User: The target is the putative efflux system component YknX from Clostridium magnum.

Target sequence: MLSMKIKKAITLPLKAIGGSEGNYYVFKNNNGVAKKQTITTGEISGDIVEIKSGVKDGESVITTNVGNLQDGDGVKVVTE

Starting antibody Fv, numbered sequentially along each chain: VH: EVQLVQSGPELKKPGASVKVSCKASGYDFTEYALNWVRQAPGQGLEWMGWILTWTGTPTYADDFKGRFVFSLDTSVSTAYLQISSLKAEDTAVYYCERLARYRNWGQGTLVTVSS VL: DIQVTQSPSSLSASVGDRVTITCITSTDVDTSVNWYQQKPGKVPKLLISGASTLQPGVPSRFSGSGSGTDFTLTISSLQPEDVATYYCLQFDFSSWTFGQGTKVEIK

The two are predicted to dock like this:
């Protein structure tokens, strides 16, 4: 008999993800300062991307204007 | 051209207060946070914290929670560092830095604390 | 707090030498390390961002590498104008730390 725990998937909108295959990243919001975080991805369903590694439940991730951010930038961003 | 122009050197006695200014020009002041960094004579760089210019919310490094206060006057695009109860070990050059892609630095403000 | 150990603390080398400076962090910081140059009497200048990204106007003899805890700044052929103190900065979430600096001199 197999048993399994239901594992919560962490998902993010596709617009939050920068980079290219093998080199994906997001920016975490560090009290208004962007922190670049390398991630690995899983399933993509519509505009939603499963995150396998790099982001934990409850962490703040920047979802707008990601293409204009660099690691350590203190830029005013609008979150949705 | 982005510029951060800091106030001139200060000579203070222990126990006094000082307020260093950092006047920004060449960009929208409230779009970028400002970092504060100090350097004691002959010593390395030390991160003090940053301030979000769109909210006025500061973040301080642990060693700078207390006597050090970051503030702003957005009407004149200026950030301030106030140091109270000055000690001799506060003698240093204090820099402001814009936390943008290429990092812009003020010229530094020497604060000297001596009897 | 994250500890940052920079080595060596100073070095003296000849023009044309390859120079290597290392920065070790006590905790994994991914690629969130910057390298700064400070020439005598001048303000610091960002050379390398995010461990390996060369900033505009910085000569190509400068390069950076590393991720996790071990980071390296390399000057492939030291020039007289490279006399300076070099600092790494780790900028992990909520706590930023400079290394103690590496003073580079010409023999």
């Amino acid at each position: 008999m197999l048993s399994m725990k239901i594992k919560k998937a962490i998902t993010l909108p596709l617009k939050a993800i920068g980079g290219s295959e093998g080199n994906y990243y997001v920016f975490k919001n560090n009290n208004g300062v962007a922190k670049k975080q390398t991630i690995t991805t899983g399933e993509i369903s519509g505009d939603i991307v499963e995150i396998k590694s790099g982001v934990k439940d409850g962490e703040s991730v920047i979802t707008t204007n990601v293409g204009n951010l660099q690691d350590g930038d203190g830029v005013k961003v609008v979150t949705e | 051209e982005v510029q951060l122009v800091q106030s001139g050197p200060e000579l203070k006695k222990p126990g006094a207060s000082v307020k260093v200014s950092c006047k920004a020009s060449g960009y929208d002041f409230t779009e970028y946070a400002l970092n504060w960094v100090r350097q004691a004579p002959g010593q390395g760089l030390e991160w003090m914290g940053w301030i979000l210019t769109w909210t006025g919310t500061p973040t301080y490094a642990d060693d700078f929670k207390g006597r050090f206060v970051f503030s702003l006057d957005t009407s004149v695009s200026t950030a301030y560092l106030q140091i109270s109860s000055l000690k001799a070990e506060d003698t240093a050059v204090y820099y402001c830095e814009r936390l943008a892609r290429y990092r812009n630095w003020g010229q530094g403000t020497l604060v000297t604390v001596s009897s | 707090d994250i500890q940052v150990t920079q080595s060596p603390s100073s070095l003296s080398a000849s023009v044309g030498d390859r120079v290597t400076i290392t920065c070790i962090t006590s905790t994994d910081v991914d690629t969130s390390v910057n390298w700064y140059q400070q020439k005598p009497g001048k303000v610091p200048k960002l050379l390398i961002s995010g461990a390996s990204t060369l900033q505009p106007g910085v000569p190509s003899r400068f390069s950076g590498s590393g991720s996790g805890t071990d980071f390296t700044l390399t000057i492939s052929s030291l020039q007289p104008e490279d006399v300076a103190t070099y600092y790494c900065l780790q900028f992990d979430f909520s706590s930023w730390t400079f290394g103690q600096g590496t003073k580079v001199e010409i023999k």

All structures and outcomes here are computed predictions, untested by experiment.

How does the mutant heavy Y32H + heavy L52F + light F93L fare?

Reply: It ranks lower than the starting design, which remains the current lead. Originally, heavy Tyr32 rests against target Val75, heavy Leu52 against target Gly32, and light Phe93 across target Lys28, Asn29, Asn30 and Lys35. The mutant cannot be placed reliably on the target, and no single swap can be blamed.

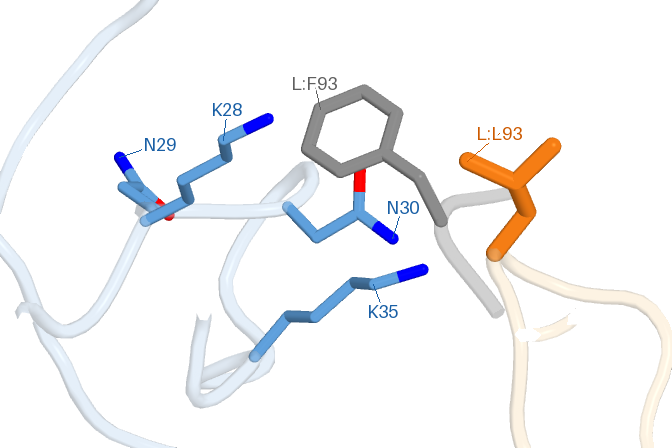
Light F93L beside target Lys28, Asn29, Asn30 and Lys35, with the old side chain gray, the new one orange and target residues blue. Dashes in these pictures mark polar contacts in a single prediction; the text follows the consensus of the predictions, so the two can differ.

User: What about heavy E31D alone?

Reply: It comes out behind in the prediction. Heavy Glu31 forms a backbone-to-backbone hydrogen bond with target Lys76. Aspartate keeps the charge and could in principle make the same bond, so that contact does not explain the drop, and the mutant's pose is uncertain.

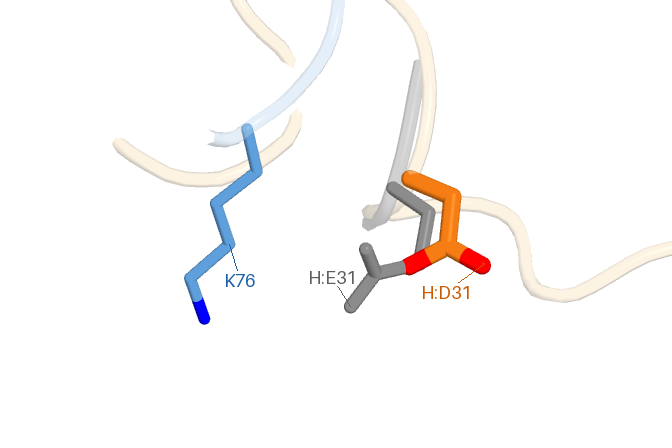
Heavy E31D near target Lys76, with the mutant laid onto the earlier design's pose.

User: And heavy L99G + light D30N?

Reply: The pair is predicted to be very damaging. Heavy Leu99 bonds backbone to backbone with target Gly74, while light Asp30 hydrogen-bonds to both the backbone and side chain of target Thr38. No dependable pose emerges for the mutant. Glycine may loosen the heavy CDR3 loop, or asparagine may suit Thr38 less well.

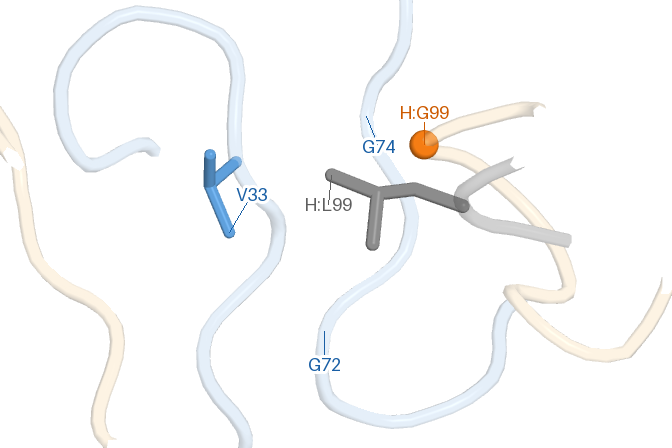
Heavy L99G with target Val33, Gly72 and Gly74.

User: What happens with heavy T30E + light F91S + light D92Y?

Reply: This mutant ranks far lower. In the current lead, heavy Thr30 only grazes target Lys76, light Phe91 lies against target Asp71 and Gly72, and light Asp92 forms a salt bridge with target Lys35. The new contacts are uncertain, but removing both the ring at 91 and the charge at 92 plausibly undermines light CDR3's fit.

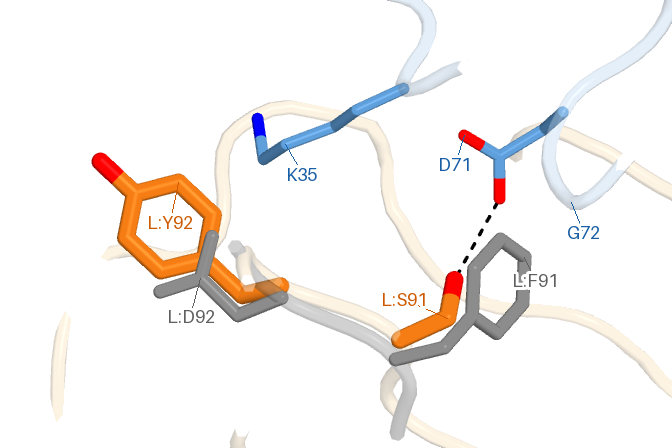
Light F91S + light D92Y with target Lys35, Asp71 and Gly72.

User: How about heavy W54M + light D30Y + light D92E?

Reply: It falls far behind in the prediction, with no trustworthy pose. The swaps replace heavy Trp54's broad ring over target Gly74, Val75 and Lys76, and light Asp30's carboxylate at target Thr38. They also lengthen the acid that pairs with target Lys35. Any of these could contribute.

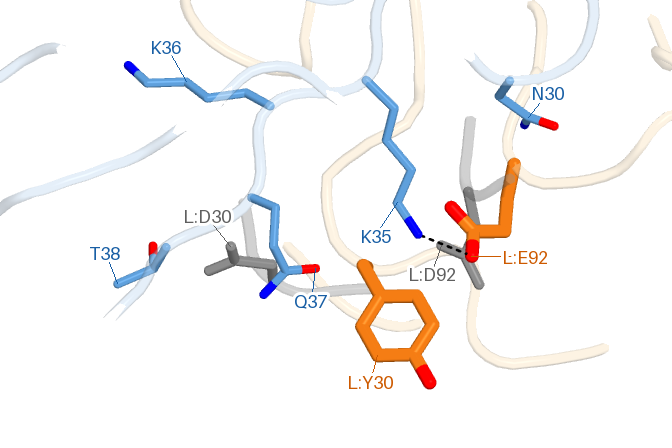
Light D92E + light D30Y with target Asn30, Lys35, Lys36, Gln37 and Thr38.

User: Where does light F91Y + light F93V land?

Reply: Lower than the current lead. Tyrosine adds a hydroxyl to the ring facing target Asp71 and Gly72, while valine shrinks the side chain covering target Lys28 to Asn30 and Lys35. The mutant's placement is too uncertain to show which matters.

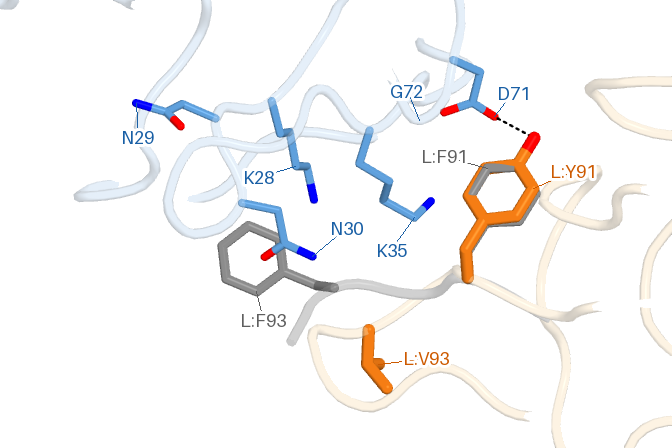
Light F91Y + light F93V with target Lys28, Asn29, Asn30, Lys35, Asp71 and Gly72.

User: What does heavy R103Y + light F93Y + light S94K do?

Reply: It is predicted to be severely damaging, and its pose is unresolved. Heavy Arg103 hydrogen-bonds to the backbone of target Gly72 and forms a salt bridge with target Asp73. Tyrosine cannot supply that charge, a plausible cost. However, light Phe93 also gains a hydroxyl, and light Ser94, which has no consistent contact, becomes a charged lysine.

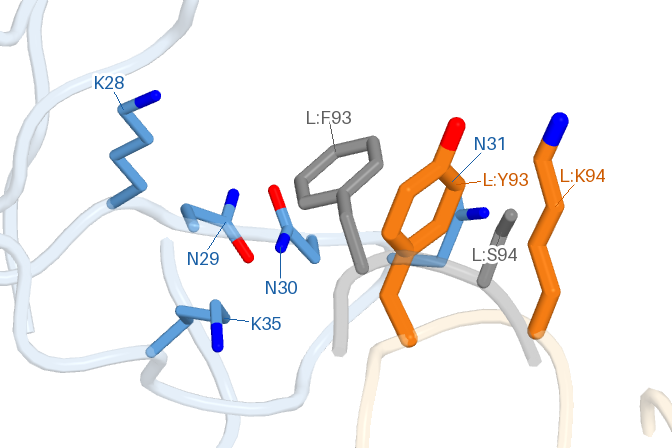
Light F93Y + light S94K with target Lys28, Asn29, Asn30, Asn31 and Lys35.

User: And heavy A33T + light F91N + light F93L?

Reply: This mutant comes out ahead in the prediction and becomes the current lead. Heavy Thr33 keeps alanine's backbone bond and packing with target Gly74, and adds a hydrogen bond to the backbone of target Gly32. Light Asn91 trades ring packing for a hydrogen bond to target Asp71, and light Leu93 makes a backbone hydrogen bond to target Asn30.

Light Ser49 now meets target Gln70, while packing is lost between heavy Arg101 and Gln70, heavy Trp54 and target Gly74, and light Ser32 and target Lys35. The new bonds may outweigh those losses, though no one swap can take the credit.

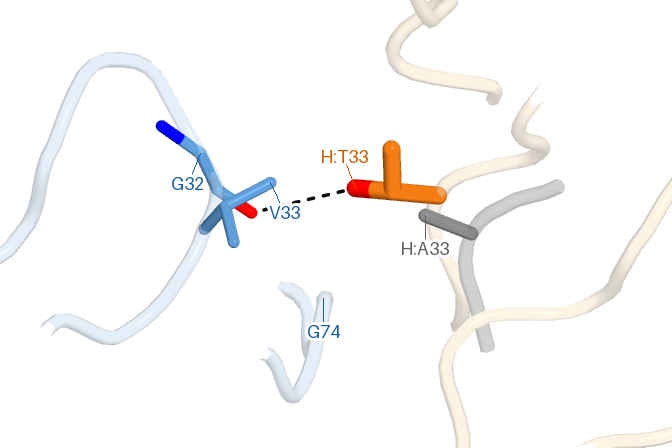
Heavy A33T with target Gly32, Val33 and Gly74.

User: What about light D92S on that background?

Reply: It is predicted to be advantageous and is carried forward. The salt bridge to target Lys35 goes, and light Ser92 instead makes a backbone hydrogen bond to target Asn30. Nearby, new hydrogen bonds link light Ser32 to target Lys36's backbone, light Asn34 to target Asp71, and light Asn91 to target Ala34's backbone. A small polar residue may let its neighbors settle more favorably.

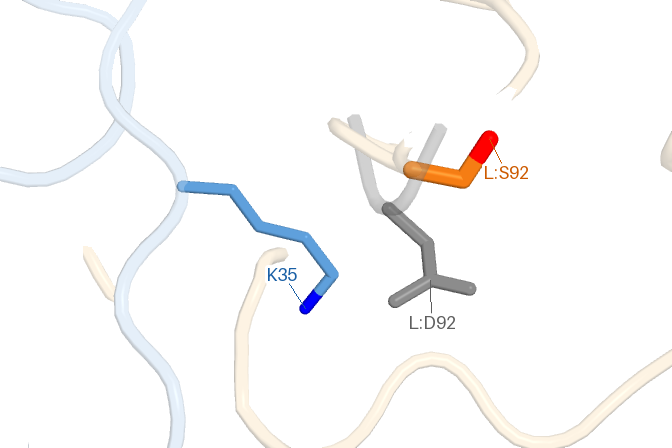
Light D92S beside target Lys35.

User: How does light G50H + light Q55N + light N91L compare?

Reply: It ranks far lower, with no reliable placement. In the current lead, light Gly50 just brushes target Lys36 and Asp71, and light Gln55 brushes target Gln70. Leucine cannot make the side-chain hydrogen bonds available to light Asn91, and histidine might crowd the interface, but this mutant cannot separate those effects.

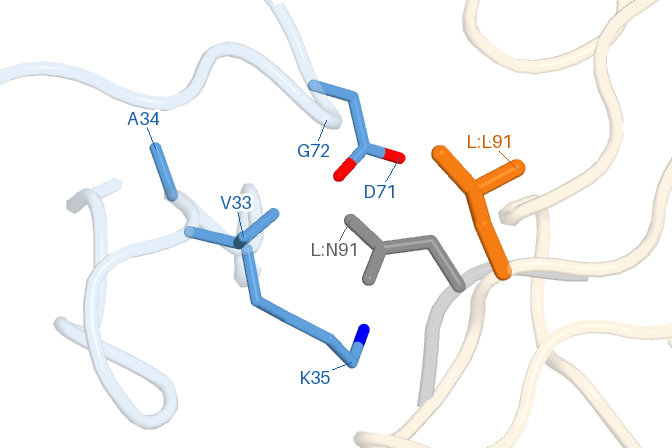
Light N91L with target Val33, Ala34, Lys35, Asp71 and Gly72.

User: What if heavy T33A restores the original alanine?

Reply: The reversion is predicted to be highly damaging. The pose shifts, and heavy Ala33 only skims target Leu14, without threonine's bonds to target Gly32 and Gly74. Heavy Glu31, Leu52 and Arg101 lose contacts with target Lys76, Asn31 and Asn68, respectively. Threonine's hydroxyl probably helps anchor this version of the interface, although the starting design reaches Gly74 with alanine.

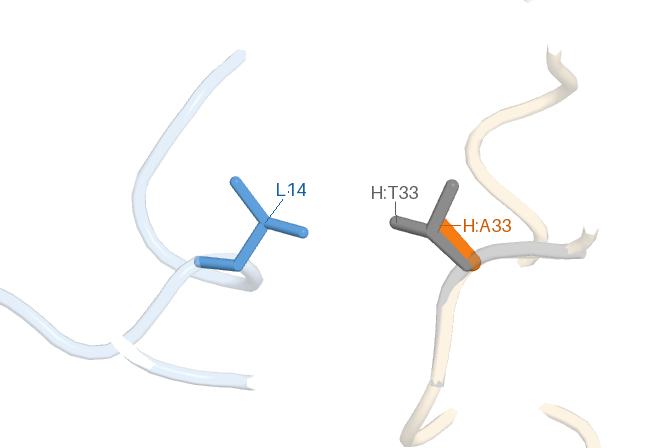
Heavy T33A near target Leu14, with the old binder laid onto the new pose.

User: And light D30S + light G50N + light S92G?

Reply: That mutant trails far behind in the prediction. Light Ser30 lacks aspartate's hold on target Gln37 and Thr38. Light Asn50 now presses against target Asp71, and light Gly92 makes its backbone bond to target Lys35 instead of Asn30.

Heavy Thr33 gains a bond to target Gly74's backbone, but heavy Arg103 loses its salt bridge with target Asp73 and its bond to Asp71's backbone. Light Ser32 also lets go of target Lys36's backbone. These losses across both chains appear to outweigh the gains.

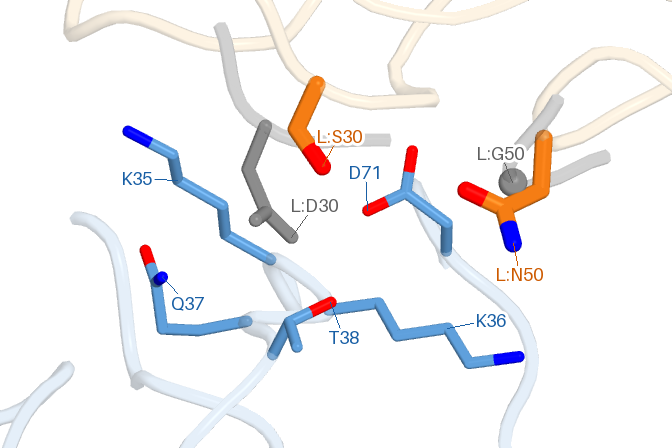
Light D30S + light G50N with target Lys35, Lys36, Gln37, Thr38 and Asp71.

User: What comes of heavy Y32K + light T53N + light S92Y?

Reply: It ranks much lower, and its pose is in doubt. Lysine replaces the ring resting on target Val75, and tyrosine adds bulk where light Ser92 bonds to target Asn30. Either seems a likelier cause than changing light Thr53, which hardly reaches target Lys36.

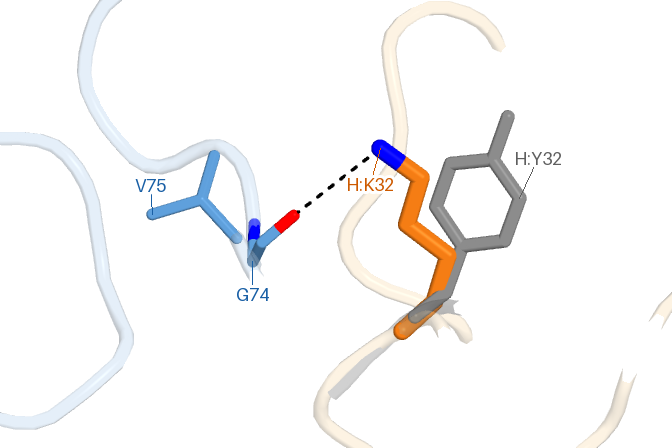
Heavy Y32K with target Gly74 and Val75.

User: How about heavy L52R + heavy L99F + light L93G?

Reply: Together they are predicted to be strongly damaging. All three leucines contact the target: heavy Leu52 at Asn31 and Gly32, heavy Leu99 at Gly74, and light Leu93 at Lys28, Asn30 and Lys35. Added charge, bulk or flexibility could each disturb the fit, but there is no credible pose to show how.

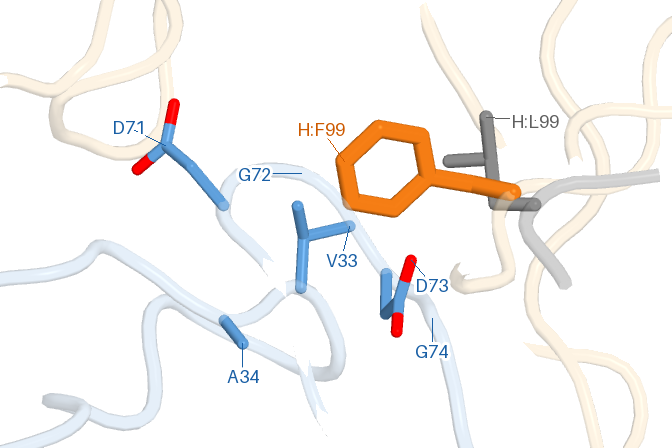
Heavy L99F with target Val33, Ala34 and Asp71 to Gly74, the mutant laid onto the earlier design's pose.

User: Where does light V29A + light N91L land?

Reply: It ranks higher and becomes the current lead. Light Ala29, like valine, has only glancing contact with target Lys35. Light Leu91 still lies against target Asp71 but gives up asparagine's hydrogen bonds to it and to target Ala34. Heavy Thr33 gains packing with target Val33, and light Asn34 switches its bond to Asp71's backbone.

These modest changes do not clearly explain the gain. Since light N91L also appears in a much lower-ranked mutant, the accompanying swaps evidently matter.

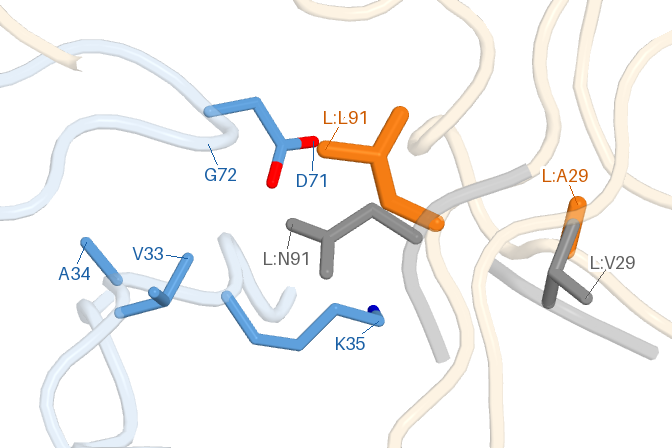
Light N91L + light V29A with target Val33, Ala34, Lys35, Asp71 and Gly72.

User: And heavy T33Y?

Reply: It comes out far behind in the prediction. Heavy Thr33 nestles against target Gly32, Val33 and Gly74, where a tyrosine ring is probably too large. The mutant has no settled pose to confirm that.

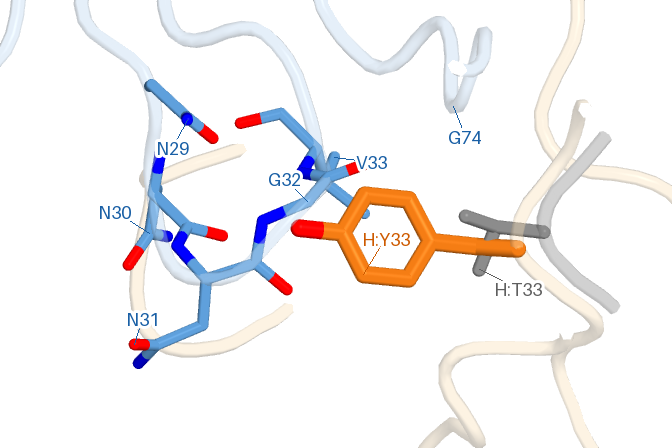
Heavy T33Y with target Asn29 to Val33 and Gly74, the mutant laid onto the earlier design's pose.

User: Which design is best overall?

Reply: The one carrying heavy A33T + light V29A + light F91L + light D92S + light F93L. It ranks far higher than the start, and its interface is predicted with confidence.

Final sequence: VH: EVQLVQSGPELKKPGASVKVSCKASGYDFTEYTLNWVRQAPGQGLEWMGWILTWTGTPTYADDFKGRFVFSLDTSVSTAYLQISSLKAEDTAVYYCERLARYRNWGQGTLVTVSS VL: DIQVTQSPSSLSASVGDRVTITCITSTDADTSVNWYQQKPGKVPKLLISGASTLQPGVPSRFSGSGSGTDFTLTISSLQPEDVATYYCLQLSLSSWTFGQGTKVEIK

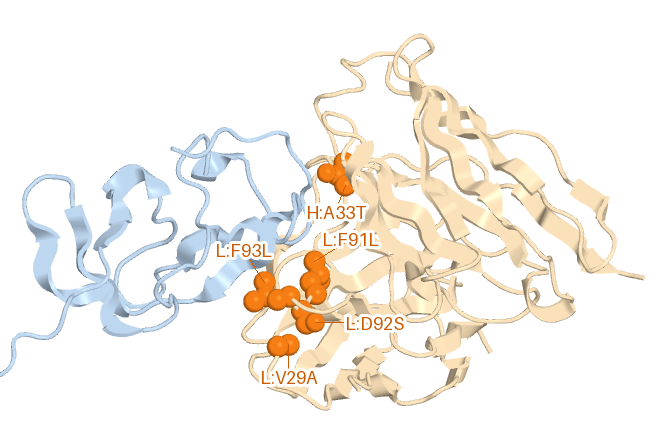
The whole final complex, with the target pale blue, the binder pale orange and side chains that differ from the start as orange spheres.

User: What does this target want from a binder?

Reply: The predictions favor hydrogen bonds to its exposed backbone, supported by close packing. The clearest preferences, each isolated by a single swap, are small polar residues: threonine at heavy 33, between target Gly32 and Gly74, and serine over aspartate at light 92. Leucines at light 91 and 93, against target Asp71 and Asn30 respectively, and alanine at light 29 are supported only in combinations.

The favored design also keeps heavy Glu31 and Leu99 bonded to the backbones of target Lys76 and Gly74, and aromatic heavy Tyr32 and Trp54 on target Val75. Positively charged heavy Arg103 pairs with target Asp73, and acidic light Asp30 bonds to target Thr38. Except for Glu31, the case for keeping these comes from grouped swaps. Heavy Trp50 and light Trp96 cover target Val33, and light Ser32 bonds to target Lys35 and Asp71, but no mutant varies them.

The predictions argue against alanine or tyrosine at heavy 33 and aspartate at heavy 31. More tentatively, they disfavor bulk at light 50 or 92 and new glycines at contact positions in either CDR3 loop.